Student: The target is the DNA repair protein RecO from the Patescibacteria group, possibly one domain of it: MKKSLKTEALVLKKKYLLGKNLLLTLFTQNYGKITVLAYGIKNIKSRRLSHIETSNLIIALIEKKAGRYYLKETQLISAFSLIKKEALKLKFLYFFLFILDRILPENQKEEKAYLITKKFLIDLSCDDNFNSNKFFKYQNKILMILGYLQKKLKEKNLSLFIEELIDEKIPPFLKV
The starting binder is a 78-residue minibinder: MSEEEIIDKVADFSIKYMKKYIGKLKNEEKYRKEAKEILKKENYKEPLKKLLKKVGLSPEKISEVVWSVKTVLKDLKN

Structure prediction before any mutation:
């Protein structure tokens, strides 16, 4: 059975596969974190390929077939160029995406976490004084909303908590 | 917060966002008043897109600003 899904989504990561296929990890507004398959170079035009870059916000048309998600069409909402033109803001962006990819459950709608993610992106885009204190406030809020934390942690303790949670060291180039 | 206060804040936010892309806005106060009137409408999105185009934003920047305004407006009304 085929099912068409249309949703707003943030591209968390992409992985190139054999045979000119692409796996995208999307944080979707309506279906939580899902992995979608994008077929072949012919089905991904140069404009659409630029739409699905990591960190882009899109409207995705997705076909669900036999328990798998297939990317059919995309519309770019934002590439967040205001964030990407500043190195420190870009670092905050990728650190946040890294965390989301590891802590979001698969195939579970996370409406509150998605809203906090939207606020983070808007704040990061528009706030000239965005700093690490603001970043860690958003990190704490995401972890609390998802149920991993009962109360806020300070920066050092938060980073250690995240590394234990994901069983992985945070790459030094992402640390703020 | 009253609806009028919410509209004022979102209009100010909209102008701030326009300036992030355009820099200085000629007739900034005129655009702020126009944004306030647009944001009062139930179907504010299309008039907002027209305003952003008039201000000089490219299509991808317009979609970002409209998305951001929608998010902020909905958040403040809750």
């Amino acid at each position: 059975m085929k099912k068409s899904l249309k949703t707003e989504a943030l591209v968390l990561k992409k992985k190139y596969l054999l045979g000119k296929n692409l796996l995208l990890t999307l944080f979707t507004q309506n279906y939580g974190k899902i992995t979608v398959l994008a077929y072949g170079i012919k089905n991904i035009k140069s404009r659409r390929l630029s739409h699905i870059e990591t960190s882009n916000l899109i409207i995705a048309l997705i076909e669900k077939k036999a328990g798998r998600y297939y990317l059919k069409e995309t519309q770019l909402i934002s590439a967040f160029s205001l964030i990407k033109k500043e190195a420190l803001k870009l670092k905050f962006l990728y650190f946040f995406l890294f965390i989301l990819d590891r802590i979001l459950p698969e195939n579970q709608k996370e409406e509150k976490a998605y809203l906090i993610t939207k606020k983070f992106l808007i704040d990061l885009s528009c706030d000239d004084n965005f700093n690490s204190n603001k970043f860690f406030k958003y990190q704490n809020k995401i972890l609390m909303i998802l149920g991993y934390l009962q109360k806020k942690l300070k920066e050092k303790n938060l980073s250690l908590f995240i590394e234990e949670l994901i069983d992985e060291k945070i790459p030094p180039f992402l640390k703020v | 917060m009253s609806e009028e206060e919410i509209i004022d804040k979102v209009a100010d936010f909209s102008i701030k966002y326009m300036k992030k892309y355009i820099g200085k806005l000629k007739n900034e106060e005129k655009y702020r008043k126009e944004a306030k009137e647009i944001l009062k409408k139930e179907n504010y999105k299309e008039p907002l897109k027209k305003l952003l185009k008039k201000v000089g934003l490219s299509p991808e920047k317009i979609s970002e600003v409209v998305w951001s305004v929608k998010t902020v407006l909905k958040d403040l009304k809750n």
How does it sit on the target?

Tutor: Two of its helices do the touching. On helix 1, Phe13 packs against target Ile122, Tyr17 and Lys20 rest on target Leu82 and Cys126, Lys20 also forms a salt bridge with target Asp128, and Tyr21 covers Leu82 while hydrogen-bonding to target Ser81. On helix 4, Ser63 and Glu64 meet the target strand at Ile77 and Ser78, Trp67 fills a pocket lined by target Leu57, Ile77, Phe80, Lys118 and Ile122, and Asp75 pairs with target Lys119. All of this, structures and outcomes alike, comes from a prediction model rather than measurement, and real binding may differ. Each mutant is compared with the running best, which changes only when a mutant is predicted to bind better.

Student: Had A35V + P47E + K49R been chosen, would the binder be predicted to hold the target more firmly? Ala35 is on helix 2, Pro47 and Lys49 are on helix 3, and none has a steady target contact.

Tutor: No, less firmly. The new Val35, Glu47 and Arg49 don't reach the target either, so the contacts leave the predicted loss unexplained, and nothing shows which substitution causes it.

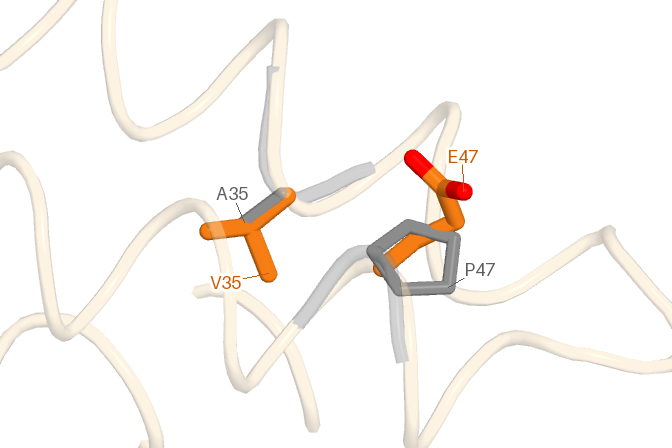
A35V and P47E, with the old side chains in gray and the new ones in orange; no target residue is close enough to be drawn. The close-ups each come from a single predicted structure, whose polar contacts are dashed; a bond that most other predictions lack is treated as absent in the text.

Student: What would you expect E64A to do to the strength of binding, if anything? Glu64, on helix 4, packs on target Ser78 and hydrogen-bonds to it, and its backbone bonds with that of target Ile77.

Tutor: Weaken it badly, by prediction. The model no longer places the binder with confidence, so no new contacts can be read. A likely reason is that alanine's small, nonpolar side chain cannot hydrogen-bond to Ser78.

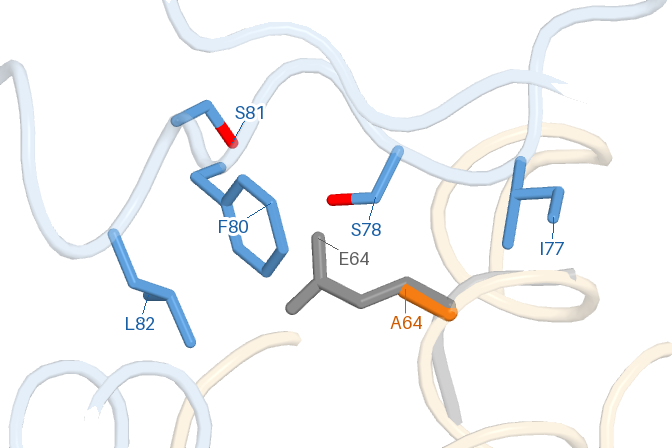
E64A, laid onto the earlier design's pose, near target residues Ile77, Ser78, Phe80, Ser81 and Leu82.

Student: Is it correct to say that the K54E mutant outperforms the running best in predicted binding? Lys54, on helix 3, has no steady target contact.

Tutor: Incorrect; the two are predicted to be on a par. Glu54 doesn't touch the target either, so even a reversed charge probably matters little this far from the interface.

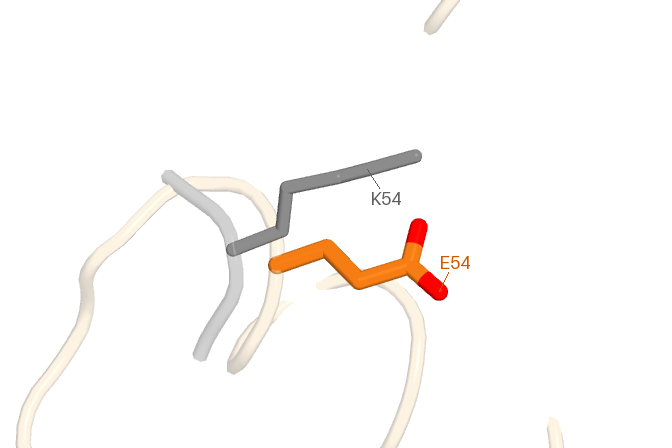
K54E on helix 3, with no target residue close enough to be drawn.

Student: Might the S14T + Y21F + K61Q mutant be expected to bind more poorly? Tyr21 packs on target Leu82 and hydrogen-bonds to Ser81, while Ser14 and Lys61 have no steady target contact.

Tutor: No; predicted binding is similar. Phe21 still covers Leu82 but, lacking the hydroxyl, gives up the bond to Ser81. The backbone bond between Glu64 and target Ile77 also disappears. Since the prediction barely moves, neither bond looks essential, though three substitutions together could hide small opposing effects.

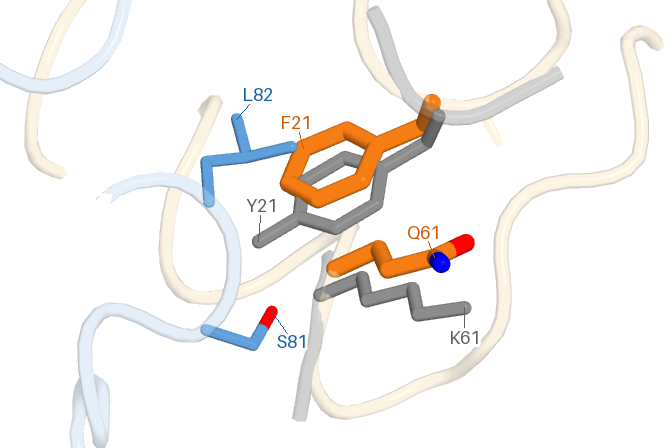
Y21F and K61Q, with target residues Ser81 and Leu82.

Student: Does W67F help or hurt? Trp67, on helix 4, packs on target Glu8, Leu57, Ile77, Phe80, Lys118 and Ile122, and hydrogen-bonds to Glu8.

Tutor: It hurts, and the predicted drop is large. The binder again loses any confident placement. Phenylalanine is aromatic too, but it is smaller and cannot hydrogen-bond to Glu8, which probably leaves the pocket underfilled.

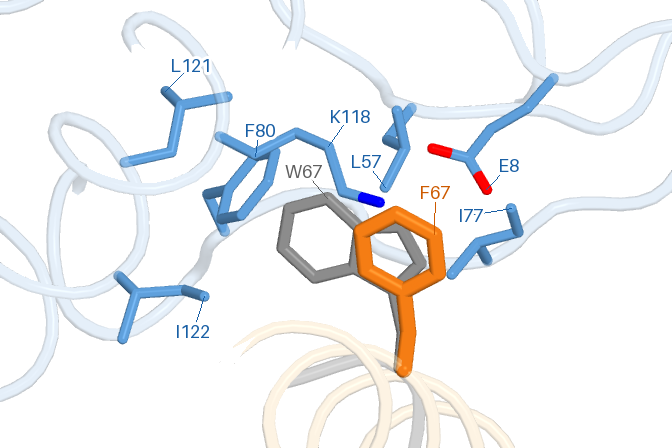
W67F, laid onto the earlier design's pose, near target residues Glu8, Leu57, Ile77, Phe80, Lys118, Leu121 and Ile122.

Student: Were the binder to carry F13L + Y21M + E42P, would it be predicted to grip more firmly? Phe13 packs on target Ile122, Tyr21 on Leu82 with its bond to Ser81, and Glu42, in a loop, has no steady target contact.

Tutor: Yes, more firmly, so all three substitutions enter the running best. Leu13 now reaches target Cys126 as well as Ile122, and neighboring Lys16 packs on Cys126 too. Met21 stays on Leu82 without the bond to Ser81, the Glu64 backbone bond to Ile77 is absent, and Pro42 touches nothing on the target. Flexible nonpolar side chains may suit this greasy patch, but the three changes came together, so none can claim the gain.

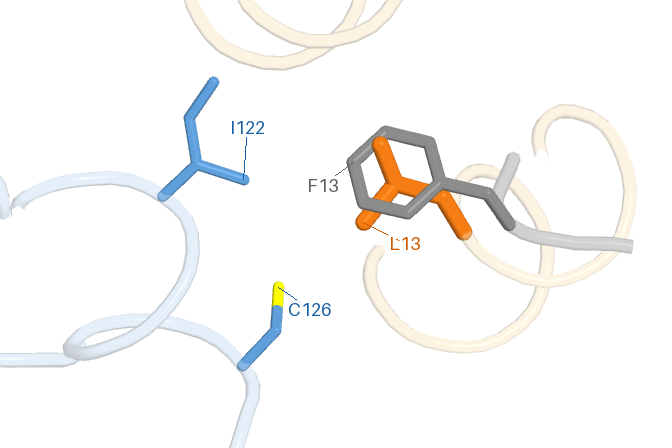
F13L on helix 1, with target residues Ile122 and Cys126.

Student: What would you expect K74N to do to the strength of binding? Lys74 is on helix 4 but has no steady target contact.

Tutor: Probably nothing; the prediction stays about level. Asn74 makes no steady contact either, so swapping a charged side chain for a neutral polar one seems to cost nothing here.

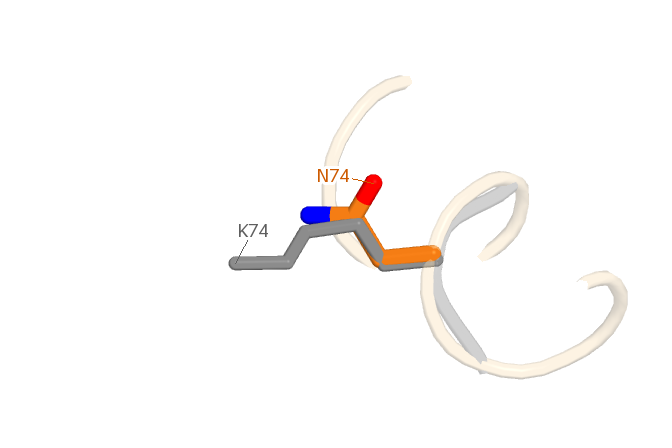
K74N on helix 4, with no target residue close enough to be drawn.

Student: Is it correct that the K20V + E64D + W67L mutant outperforms the running best in predicted binding? Lys20 packs on target Leu82 and Cys126 and pairs with Asp128, though target Lys89 is a like charge nearby. Glu64 holds Ser78, and Trp67 fills its pocket and bonds to Glu8.

Tutor: Incorrect; it is predicted to do far worse, with no confident placement. Valine cannot pair with Asp128, aspartate is shorter than glutamate, and leucine has no aromatic ring. Any of these could contribute, and the mutant doesn't separate them, although W67F alone was already very costly.

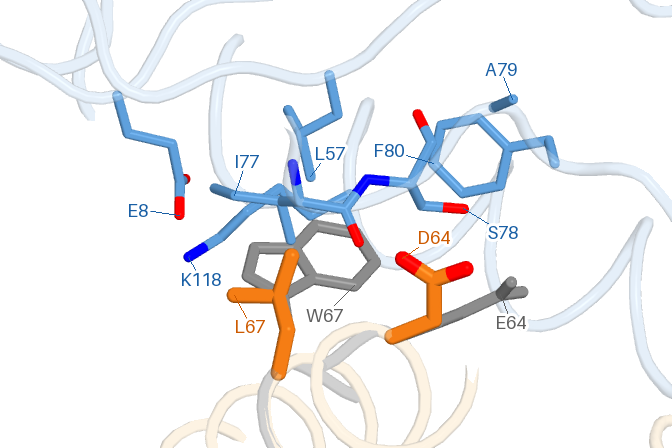
W67L and E64D, laid onto the earlier design's pose, near target residues Glu8, Leu57, Ile77, Ser78, Ala79, Phe80 and Lys118.

Student: Might the E64M mutant be expected to bind more poorly? Glu64 still packs on target Ser78 and hydrogen-bonds to it.

Tutor: Yes, poorer binding is predicted, though the fall is milder than with E64A. Met64 packs on Ser78 and adds target Phe80, but the hydrogen bond is gone. The extra nonpolar contact probably doesn't repay that loss.

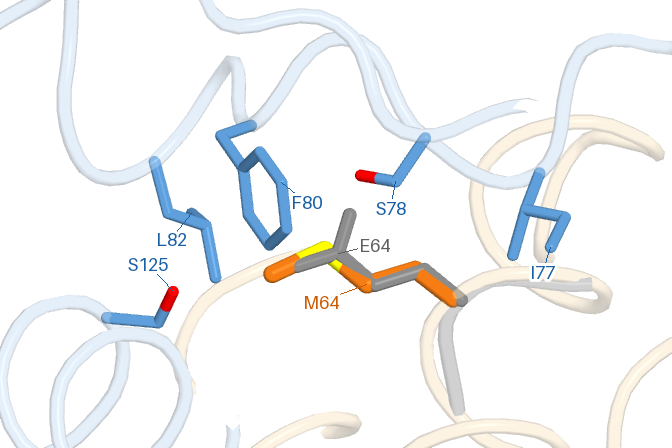
E64M, with target residues Ile77, Ser78, Phe80, Leu82 and Ser125.

Student: Does E64Y help or hurt, then? It replaces the same Glu64 contacts with Ser78, but tyrosine brings a hydroxyl.

Tutor: It hurts, with a large predicted loss. Tyr64 packs on Ser78 and Phe80 and hydrogen-bonds to target Ser125 instead of Ser78. Meanwhile Leu13 loses its packing on Ile122. The bulky ring probably disturbs its surroundings, and a new bond elsewhere doesn't make up for it.

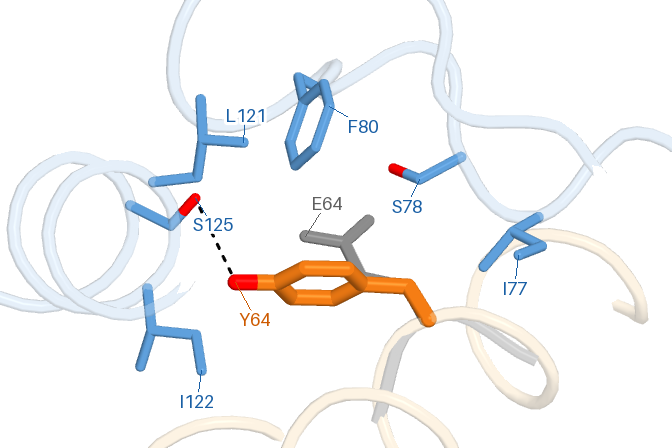
E64Y, with target residues Ile77, Ser78, Phe80, Leu121, Ile122 and Ser125.

Student: Had S68K been chosen, would the predicted hold be firmer? Ser68, on helix 4, packs on target Ile122.

Tutor: No, much less firm. Lys68 keeps Ile122, adds Cys126 and gains a hydrogen bond to Ser125. Tyr17 also picks up Ile122, and Glu64 picks up Phe80. Yet Leu13 lets go of both Ile122 and Cys126, and Lys16 leaves Cys126. A long, charged side chain probably crowds out nonpolar contacts here.

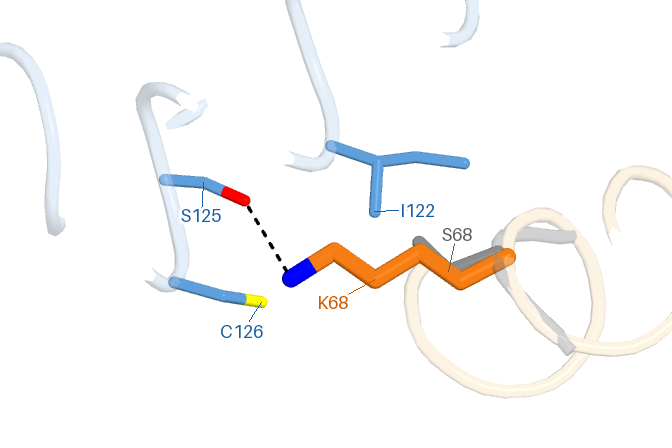
S68K, with target residues Ile122, Ser125 and Cys126.

Student: What would you expect K16E + S63V + E64A to do to binding? Lys16 packs on target Cys126, the side chain of Ser63 hydrogen-bonds to the backbone of Ile77, and Glu64 holds Ser78.

Tutor: Weaken it greatly, by prediction, with no confident placement left. Neither valine nor alanine can supply the side-chain hydrogen bonds it replaces. E64A alone was already very damaging, so the shares of K16E and S63V remain unknown.

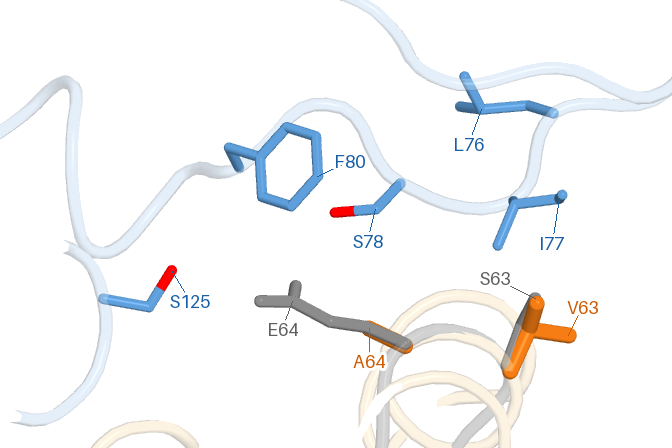
E64A and S63V, laid onto the earlier design's pose, near target residues Leu76, Ile77, Ser78, Phe80 and Ser125.

Student: Is it correct that the K16F mutant outperforms the running best in predicted binding? Only Lys16 changes, and it packs on Cys126.

Tutor: Incorrect; it is predicted to underperform by a wide margin. The binder settles in a different pose, where Phe16 packs on target Leu88. The bulky aromatic ring probably doesn't fit where lysine lay.

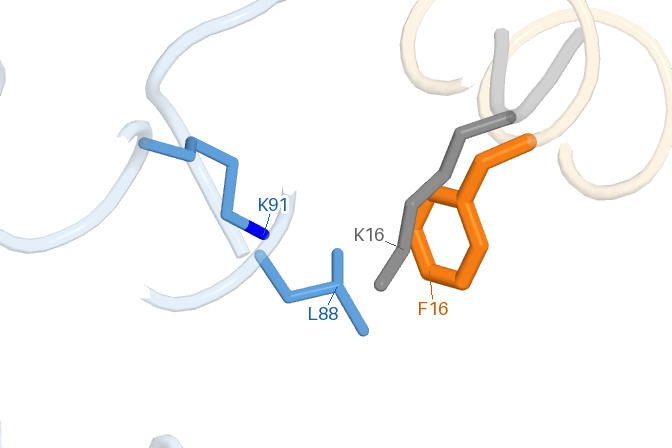
K16F, with the old binder laid onto the new pose, near target residues Leu88 and Lys91.

Student: Might the S68A mutant be expected to bind more poorly? Ser68 packs on Ile122 and has no hydrogen bond to the target.

Tutor: No; it is predicted to bind better, and S68A joins the running best. Ala68 keeps the contact with Ile122, although Leu13 loses Cys126 and Trp67 no longer packs on Glu8. A small side chain without a hydroxyl probably suits nonpolar Ile122 better.

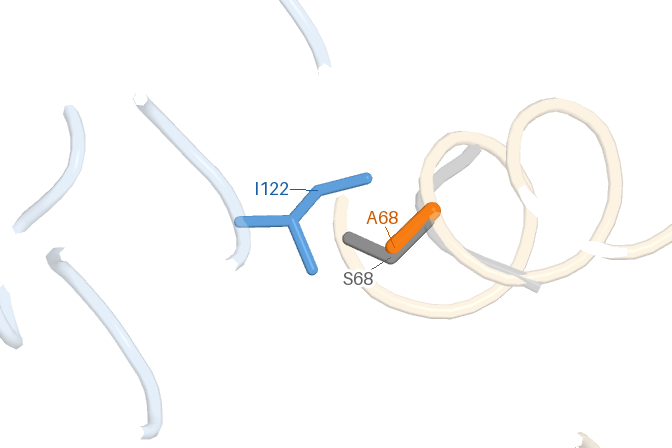
S68A, with target residue Ile122.

Student: Does K16W help or hurt? It again replaces the Lys16 contact with Cys126.

Tutor: It hurts, and severely by prediction. The pose shifts, Trp16 finds no steady target contact, and Leu13 loses Ile122. As with K16F, a large aromatic side chain is probably too bulky for this spot.

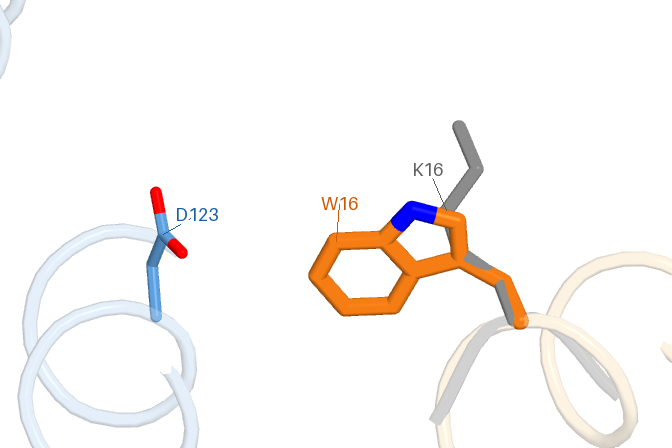
K16W, with the old binder laid onto the new pose, near target residue Asp123.

Student: Were W67M chosen, would the predicted grip be firmer? Trp67 packs on Leu57, Ile77, Phe80, Lys118 and Ile122, and still hydrogen-bonds to Glu8.

Tutor: No, far weaker. Met67 keeps Leu57, Ile77 and Phe80 but loses Lys118, Ile122 and the bond to Glu8. Lys74 gains a salt bridge with target Glu111, while Asp75 loses its packing on Leu115. Methionine is nonpolar but lacks the broad ring, which probably explains the poorer filling.

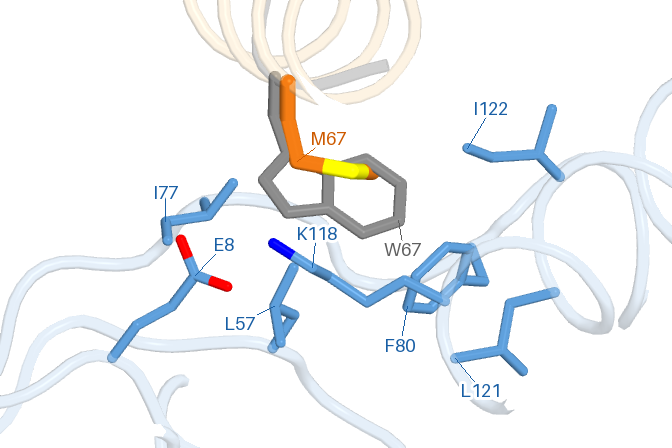
W67M, with target residues Glu8, Leu57, Ile77, Phe80, Lys118, Leu121 and Ile122.

Student: What would you expect K61Q, now on its own, to do to binding? Lys61 has no steady target contact.

Tutor: Probably nothing; the prediction is about level. Gln61 makes no steady contact either. Ser63 loses its packing on Ile77, with little apparent consequence.

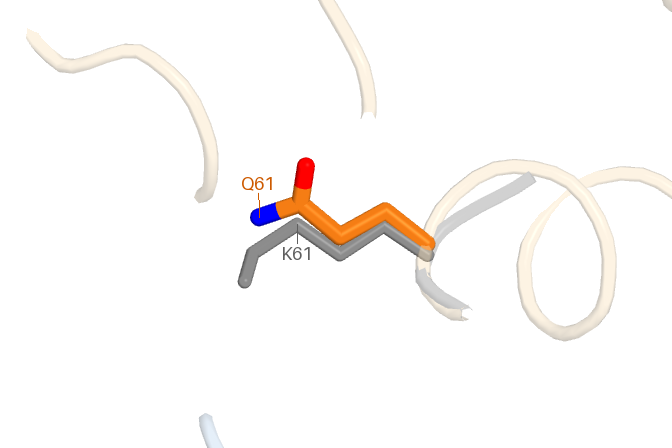
K61Q on helix 4, with no target residue close enough to be drawn.

Student: Is it correct that the S63Y + E64H + T71M mutant outperforms the running best in predicted binding? Ser63 bonds to the backbone of Ile77 and packs on it, Glu64 holds Ser78, and Thr71 packs on Lys118 and Ile122.

Tutor: Incorrect; it is predicted to be far worse, with no confident placement. Tyrosine is much bulkier than serine, and histidine lacks glutamate's negative charge. Either might matter, as might T71M, and nothing here separates them.

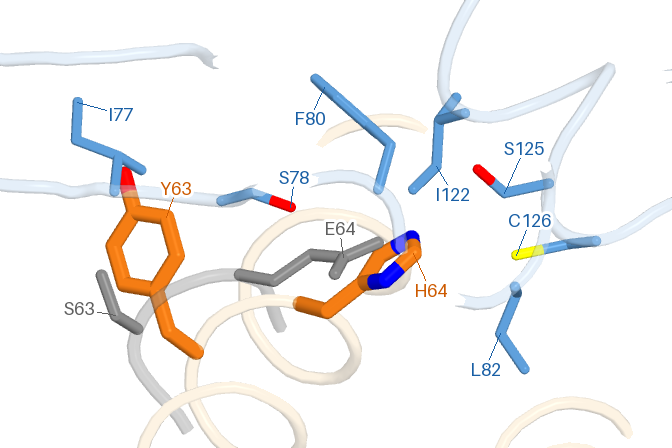
S63Y and E64H, with target residues Ile77, Ser78, Phe80, Leu82, Ile122, Ser125 and Cys126.

Student: So which design comes out on top?

Tutor: The one carrying F13L + Y21M + E42P + S68A, predicted to bind better than the start: MSEEEIIDKVADLSIKYMKKMIGKLKNEEKYRKEAKEILKKPNYKEPLKKLLKKVGLSPEKISEVVWAVKTVLKDLKN

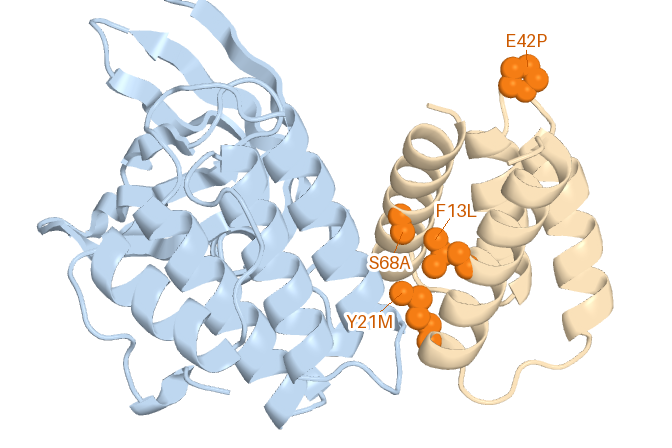
The whole final complex, with the target in pale blue, the binder in pale orange, and the side chains that differ from the start as orange spheres.

Student: What does this target want from a binder?

Tutor: The predictions favor two helices with distinct jobs. On helix 4, position 67 wants tryptophan: phenylalanine and methionine each fail badly alone. Position 64 wants glutamate beside Ser78, since alanine, methionine and tyrosine each weaken the prediction. Position 68 wants something small and nonpolar against Ile122, and a long charged chain should be avoided.

On helix 1, position 16 should keep lysine rather than a large aromatic. Position 21 tolerates tyrosine, phenylalanine or methionine over Leu82, so a nonpolar surface seems to matter more than the bond to Ser81. Leucine at 13 looks favorable, but it was tested only in company.

Lys20 facing Asp128, Ser63 at the Ile77 backbone and Thr71 beside Lys118 are sensible to keep, though they changed only within failing groups. Asp75, paired with Lys119, was never tested. Away from the contacts, positions 54, 61 and 74 accept change, but the unexplained loss with A35V + P47E + K49R warns against treating every distant residue as free.